Substitutions in a nanobody against a UTRA domain-containing protein

The target is a UTRA domain-containing protein from Pseudonocardiaceae, possibly a single domain of it: MLTVHQVRLRHEDELMAIPEVVAVTEHENAEMPLIRVFITGRPQRARIPAVLDGYPVEVLIRRKRPF

The starting binder is a 126-residue nanobody: QVQLVESGGGLVQAGGSLRLSCAASGRTLSDFVVGWFRQAPGKEREIVGAILVASGSTYYADSVRGRVTISRDYAQNTVYLQMNSLKPEDTAVYYCAAALYYSLDELGSEGLYQYWGQGTQVTVSS

The two are predicted to dock like this:
Amino acid sequence: MLTVHQVRLRHEDELMAIPEVVAVTEHENAEMPLIRVFITGRPQRARIPAVLDGYPVEVLIRRKRPF
Amino acid sequence: QVQLVESGGGLVQAGGSLRLSCAASGRTLSDFVVGWFRQAPGKEREIVGAILVASGSTYYADSVRGRVTISRDYAQNTVYLQMNSLKPEDTAVYYCAAALYYSLDELGSEGLYQYWGQGTQVTVSS
Repeated sequence: MLTVHQVRLRHEDELMAIPEVVAVTEHENAEMPLIRVFITGRPQRARIPAVLDGYPVEVLIRRKRPF
Repeated sequence: QVQLVESGGGLVQAGGSLRLSCAASGRTLSDFVVGWFRQAPGKEREIVGAILVASGSTYYADSVRGRVTISRDYAQNTVYLQMNSLKPEDTAVYYCAAALYYSLDELGSEGLYQYWGQGTQVTVSS
């Protein structure tokens, strides 16, 4: 079974190729490891898989950077 | 390749509660976002809420204003819609639907969902 880190590395290039996607991260610290896909723009129109290789995928709108 | 069957509908008095079930076969619901929709007579079908089944993250329409809760049971391959404080305006056919892909702005759009149940009738009497 792949780790969430391995799954992120496996899929990152494909996800980043979607024009609205600006970052893909993994989160291992929770009881449930998951992948986060950060997008820009409203309305958000990119359709992202709900699950990749057994890990949930959460889509989030990127906030402005503080700097 | 998933089949969805809703159950748990019926007649309930205003102020009452009801739990609907969306049972799946053919594939685990953990692969999907599941949406609950409803259609009252003469109205367009509208979102009630959705759940990203694997993570448990939920979304609810403003029209149900904290009166509903969506949950899942992995062992039963089932998603539930718990409805409380029911009103006559909640009278509708309720549908569950599933999609492998999602966007945040389309969770309430029928076109996002590829698989649909046949619906279960909920009738709230005054």

The site combines target strand residues, including P56, V57, E58, V59 and I61, with a loop that includes Q44 through A50. The nanobody's CDR2 sits by target P56 and E58, while its CDR3 runs along the loop and reaches across to target V59 and I61. Numbering is sequential along each chain and follows no antibody scheme.

Every structure and effect described here comes from a computational prediction, and none has been measured. Each mutant of the nanobody is compared with the reference, the best design so far, which at first is the starting binder.

1. Q: Should I prioritize Y101->K when choosing which binders to make? A: No particular reason; predicted binding is about unchanged, and tyrosine stays. In CDR3, Y101 lies against target R47, I48 and P49, and lysine touches the same residues. The backbone of binder G111 also gains a hydrogen bond to target R47. Lysine's long hydrocarbon stem probably stands in for the ring, which suggests that this surface does not require an aromatic partner.

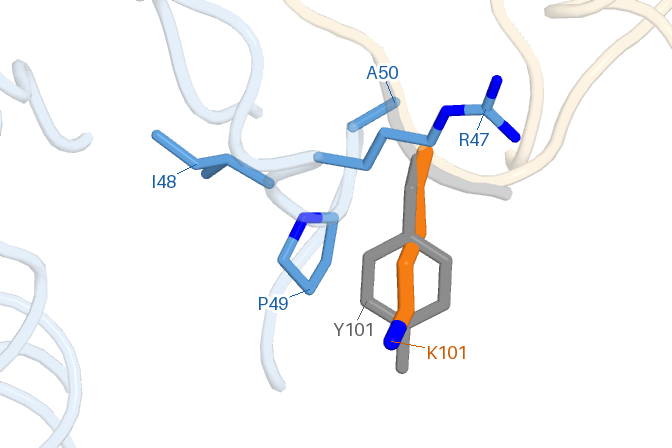
Y101->K beside target R47, I48, P49 and A50, with the old side chain in gray, the new one in orange and target residues in blue. These views use one predicted model apiece and draw its polar contacts as dashes; the text follows the consensus of the predictions, so the two can differ.

2. Q: Does L104->P sacrifice binding strength? A: No, predicted strength improves, and this mutant becomes the reference. Proline keeps leucine's nonpolar contacts with target V59 and I61 but gives up a backbone hydrogen bond to target Q44. Binder S103 also eases away from target Q44 and R45, and binder D105 from target P43. These losses do not explain a gain. One possibility is that proline, whose ring restricts the backbone, holds CDR3 in a suitable shape.

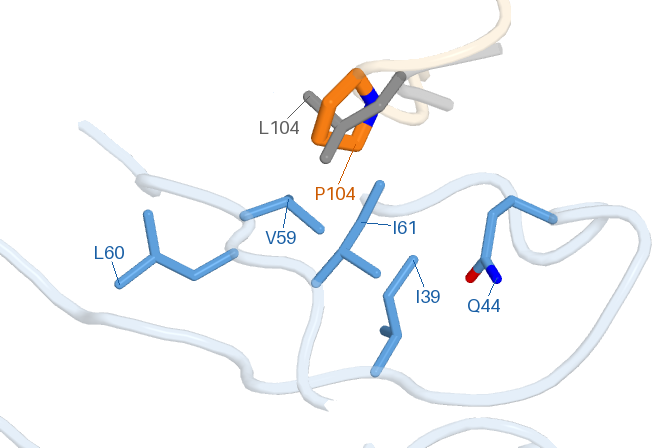
L104->P with target I39, Q44, V59 and I61.

3. Q: Is the Y102->D mutant an improvement over the reference for binding the target? A: No, it is predicted to be a large step backward. In CDR3, Y102 pairs its backbone with that of target I48, rests against target A50 and V59, and hydrogen-bonds to the backbone of target V57 and V59. With aspartate, the nanobody cannot be placed reliably. A short, charged side chain probably neither covers the nonpolar surface nor reaches the strand.

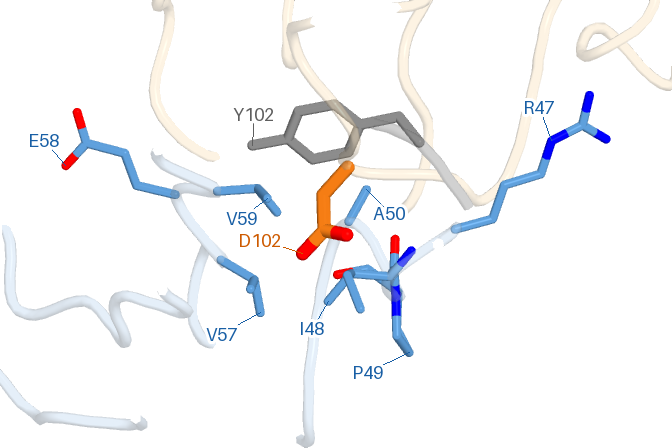
Y102->D laid onto the reference pose, near target I48, A50, V57 and V59.

4. Q: Does S55->G render the binder less effective at binding the target? A: No; it is modelled as about equally effective, so the reference stands. In CDR2, S55 contacts target M32 and P56, which glycine only grazes. Binder D105 also loses its contact with target Q44. The serine side chain apparently contributes little.

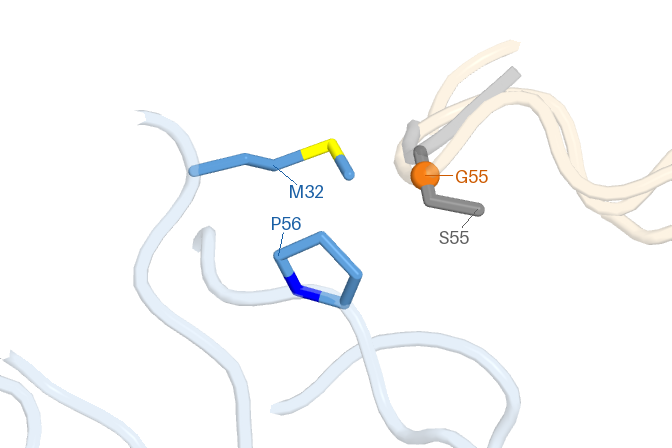
S55->G beside target M32 and P56.

5. Q: Gain, loss or no change from L112->S? A: A predicted loss. Late in CDR3, L112 leans on target R47, whereas serine hardly reaches it. The salt bridge from binder E106 to that arginine disappears too, as does the contact between binder D105 and target Q44. Arginine has a nonpolar stem beneath its charged tip, and leucine may help hold it in position for other partners.

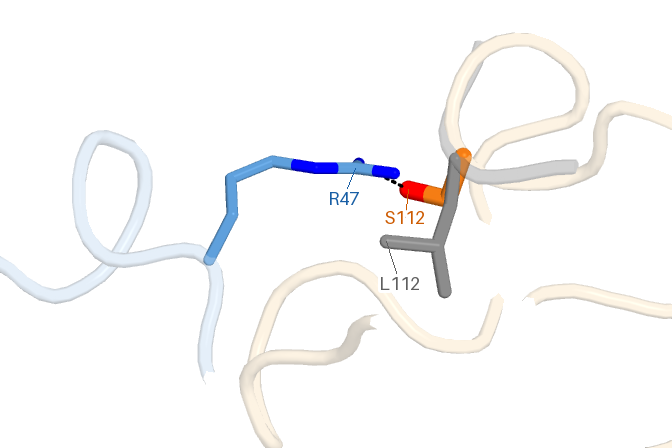
L112->S next to target R47.

6. Q: Is the Y102->H mutant worse at binding than the reference? A: Yes, far worse in the prediction. Histidine retains the backbone pairing with target I48, the hydrogen bond to target V57 and contact with target V59. It loses contact with target A50 and the hydrogen bond to the V59 backbone. A smaller, more polar ring seems able to do only part of what tyrosine's ring and hydroxyl do together.

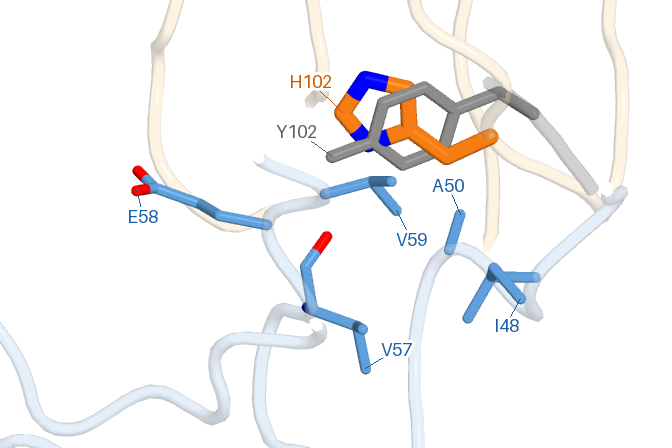
Y102->H among target I48, A50, V57 and V59.

7. Q: Should I prioritize S103->G when choosing which binders to make? A: No, deprioritize it; predicted binding falls. In CDR3, S103 only brushes target I39, Q44 and A46, and glycine keeps just a faint contact with A46. Binder S55 also parts from target M32, and binder D105 from target Q44. Serine's own light contacts explain little, so the cost may come from glycine making the loop more flexible.

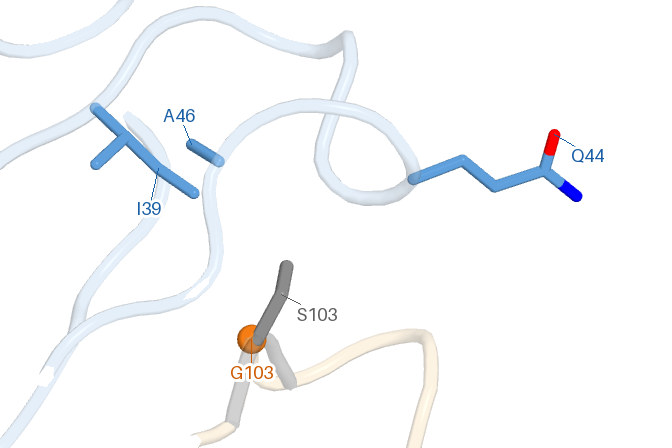
S103->G with target I39, Q44 and A46.

8. Q: Does L100->A + S103->P + L112->F sacrifice binding strength? A: Yes, a great deal of predicted strength is sacrificed. In the reference, binder L100 shares a backbone hydrogen bond with target A50, binder S103 lightly touches the site, and binder L112 lies against target R47. The mutant has no dependable binding geometry. Proline could distort CDR3, or phenylalanine could fit poorly beside the arginine, but the three effects cannot be separated.

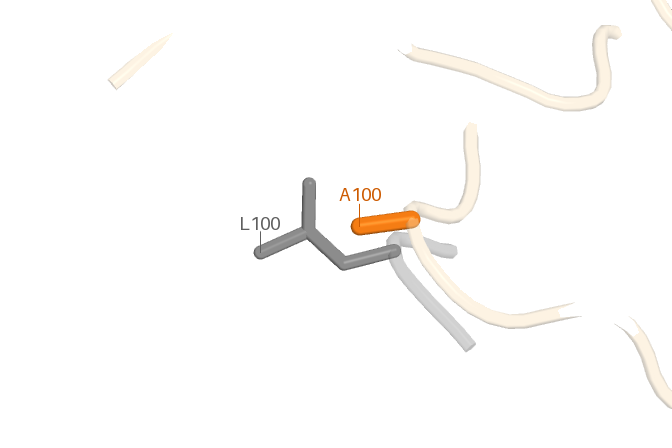
L100->A, with no target residue close enough to be drawn.

9. Q: Is the S55->Q + Y102->D + G111->P mutant an improvement over the reference? A: No, it is a large step backward in computed binding, and its position on the target is uncertain. Y102->D is similarly damaging alone and may be explanation enough. Any added effect is hidden, whether at binder S55, which contacts target M32 and P56 in the reference, or at binder G111, whose backbone hydrogen-bonds to target R47.

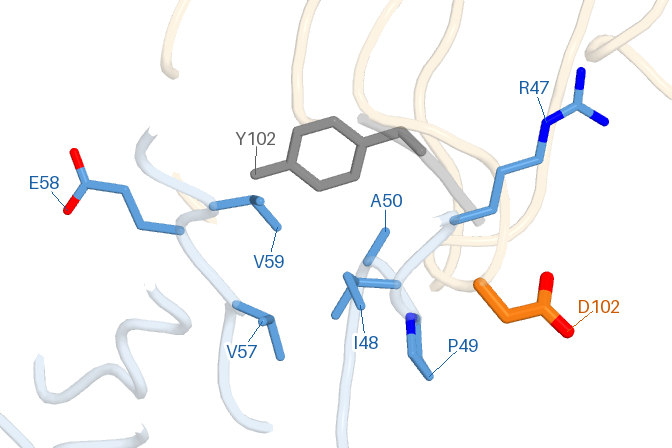
Y102->D near target I48, A50, V57 and V59, with the mutant laid onto the reference pose.

10. Q: Does L112->W render the binder less effective at binding the target? A: Yes, it is predicted to be far less effective. Tryptophan still meets target R47, and binder E106 gains contact with target Q44. However, binder Y102 loses its hydrogen bond to target V57, while binder S55 and D105 lose contact with target M32 and Q44, respectively. The bulky double ring plausibly nudges other parts of the interface out of alignment.

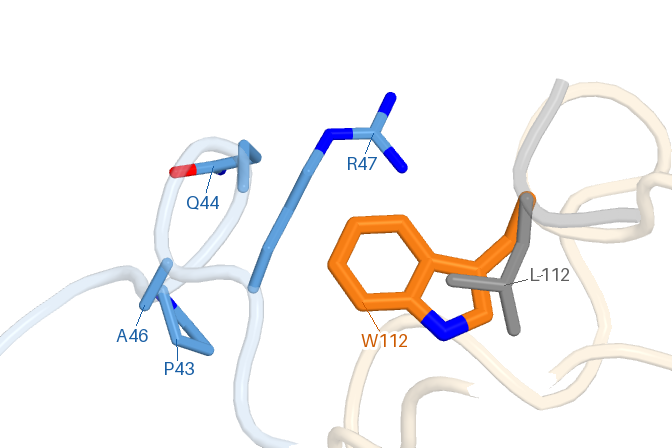
L112->W with target P43, Q44, A46 and R47.

11. Q: Gain, loss or no change from S55->L + Y101->M + D105->Q? A: A predicted gain, and all three substitutions enter the reference. Binder L55 contacts target P56 and E58, where serine contacts M32 and P56. Binder M101 covers target R47, I48 and P49 as tyrosine does. Binder Q105 trades aspartate's contact with target Q44 for contacts with target G41 and I61, including a hydrogen bond to the G41 backbone, while binder P104 loses touch with I61. Leucine's larger nonpolar surface and glutamine's longer reach may both help, but no single substitution can take the credit.

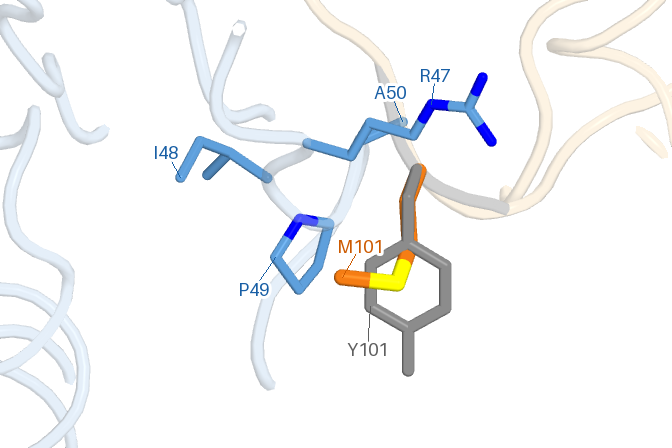
Y101->M beside target R47, I48, P49 and A50.

12. Q: Is the L55->S + P104->F + L112->E mutant worse at binding than the reference? A: Yes, it is expected to be far worse, and no trustworthy complex emerges. The substitutions replace the side chains that meet target P56 and E58, target V59, and target R47, respectively. Glutamate might seem a natural partner for arginine, but any attraction fails to rescue this combination. Lost leucine contacts or lost proline rigidity could each be responsible.

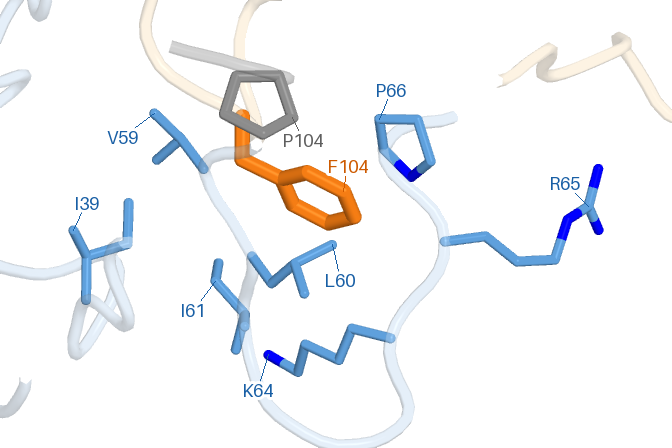
P104->F with target I39, V59, I61 and K64 through P66.

13. Q: Should I prioritize Y102->P when choosing which binders to make? A: No, deprioritize it; predicted binding falls sharply, leaving no reliable placement. Proline has no backbone NH to donate, which could disrupt pairing with target I48. It also lacks the aromatic ring and hydroxyl with which tyrosine reaches target A50, V57 and V59. A residue that is favored at binder position 104 can thus be costly just two positions away.

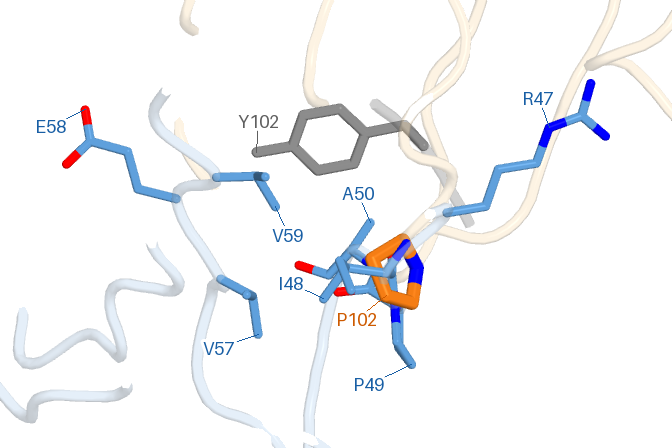
Y102->P laid onto the reference pose, near target I48, A50, V57 and V59.

14. Q: Does S103->I sacrifice binding strength? A: Yes, modelled strength drops greatly. Serine only skims target I39 and A46, whereas isoleucine presses against target P43, V59 and I61, and the nanobody shifts. Binder M101 exchanges target P49 for P43, and binder Y102 gains contact with target E58 and backbone pairing with V59. In CDR2, A54 loses target P56 and L55 loses target E58. The branched side chain seems to fit only by forcing a poorer overall arrangement, despite its new contacts.

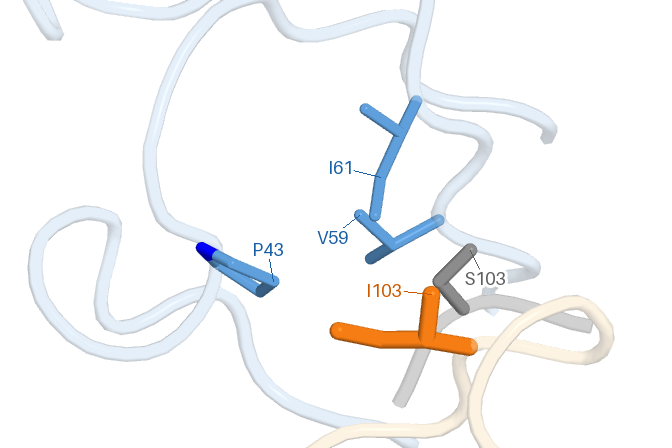
S103->I with target P43, V59 and I61, the reference binder laid onto the new pose.

15. Q: Is the L55->V mutant an improvement over the reference for binding the target? A: No, it is a predicted step backward. Valine keeps the contact with target P56 but loses the one with target E58. Both side chains are nonpolar, so the likely difference is shape: valine is shorter and branches closer to the backbone, and it spans less of the target strand.

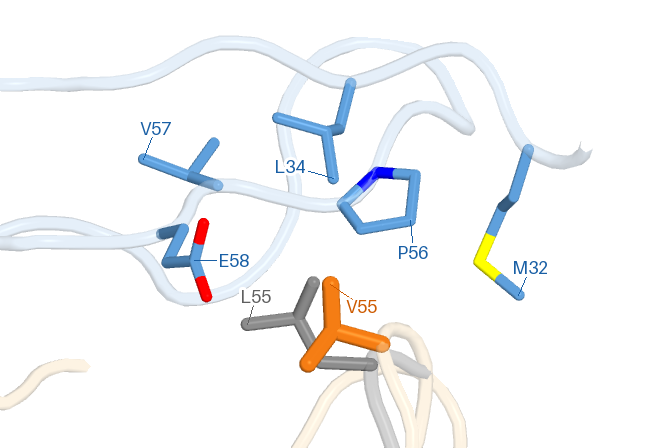
L55->V near target M32, L34, P56 and E58.

16. Q: Does L55->D + S103->E + P104->Y render the binder less effective? A: Yes, far less effective by prediction, with no well-defined fit to the target. Aspartate replaces a leucine lying against target E58 and could be repelled by it. Glutamate adds bulk and charge where serine sits near target I39 and A46, and tyrosine replaces the compact proline on target V59. Any of these could contribute.

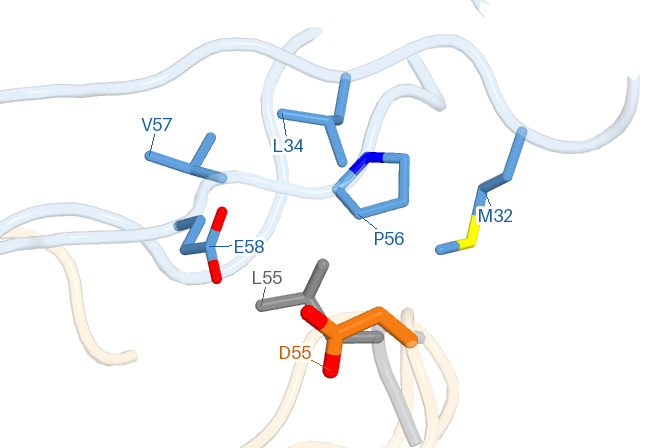
L55->D near target M32, L34, P56 and E58, with the mutant laid onto the reference pose.

17. Q: Gain, loss or no change from L112->Y? A: A loss in computed binding. Tyrosine still contacts target R47, but that arginine loses both its salt bridge with binder E106 and its hydrogen bond to the backbone of binder G111. Together with the serine and tryptophan mutants, this suggests that leucine has a size and shape that support the arginine without disturbing the surrounding bonds.

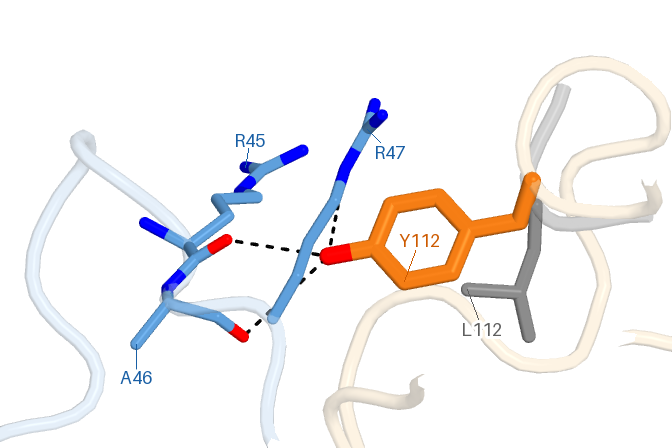
L112->Y beside target R45, A46 and R47.

18. Q: Is the E106->Q mutant worse at binding than the reference? A: No, it is predicted to be better, and it becomes the reference. In CDR3, E106 forms a salt bridge with target R47. Glutamine keeps a hydrogen bond to that arginine and adds one to the backbone of target Q44. An amide can both donate and accept hydrogen bonds, whereas a carboxylate only accepts. Linking two points on the target loop appears to outweigh the lost charge pairing.

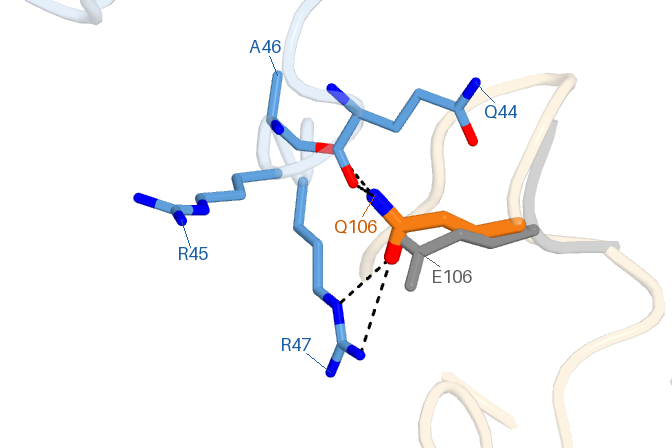
E106->Q with target Q44, R45, A46 and R47.

19. Q: Should I prioritize Y102->W when choosing which binders to make? A: No, deprioritize it; expected binding falls steeply. Tryptophan preserves the backbone pairing with target I48 and the contacts with target A50 and V59, and it also touches target E58. It makes neither of tyrosine's hydrogen bonds to the backbone of target V57 and V59. Extra aromatic surface apparently cannot replace a well-placed hydroxyl.

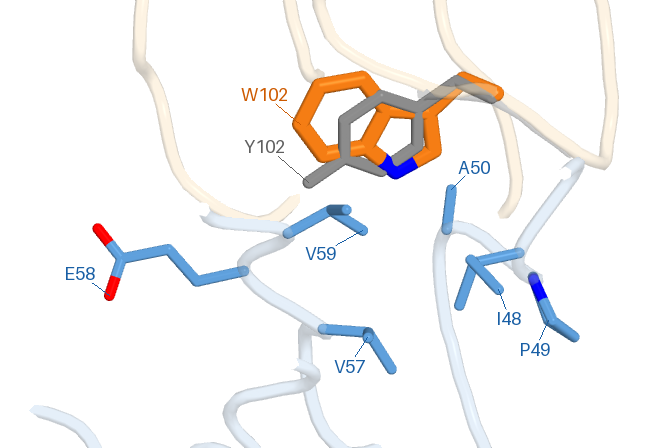
Y102->W among target I48, A50, V57, E58 and V59.

The best design overall is mutant 18, which carries S55->L + Y101->M + L104->P + D105->Q + E106->Q. It is predicted to bind far better than the starting nanobody, and its interface is modelled with confidence.

Its sequence is: QVQLVESGGGLVQAGGSLRLSCAASGRTLSDFVVGWFRQAPGKEREIVGAILVALGSTYYADSVRGRVTISRDYAQNTVYLQMNSLKPEDTAVYYCAAALMYSPQQLGSEGLYQYWGQGTQVTVSS

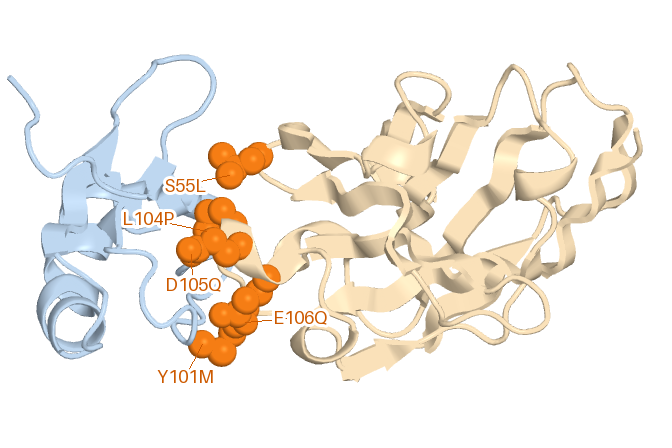
The whole final complex, with the target in pale blue, the binder in pale orange and the side chains that differ from the start as orange spheres.

Against this target, the predictions favor a CDR3 that pairs its backbone with target A50 and I48 through binder positions 100 and 102. Above all, they favor tyrosine at 102, which covers target A50 and V59 while hydrogen-bonding to the backbone of target V57 and V59. Binder position 101 is more tolerant, with tyrosine, lysine and methionine all able to lie along target R47 through P49.

Further along CDR3, the predictions favor a small serine at 103, which hydrogen-bonds to the backbone of target A46 in the final design, and proline at 104 against target V59. Glutamines at binder positions 105 and 106 reach the backbone of target G41 and Q44, although only the benefit at 106 is shown in isolation. Leucine is preferred at binder position 112, beside target R47, and does better than valine at binder position 55, where it spans target P56 and E58.

The predictions argue against replacing binder Y102, putting glycine or a bulky branched residue at 103, or exchanging L112 for a small polar or large aromatic side chain. They favor hydrogen bonds to the target's backbone, supported by closely fitting nonpolar groups, over added bulk that makes new contacts at the expense of existing ones.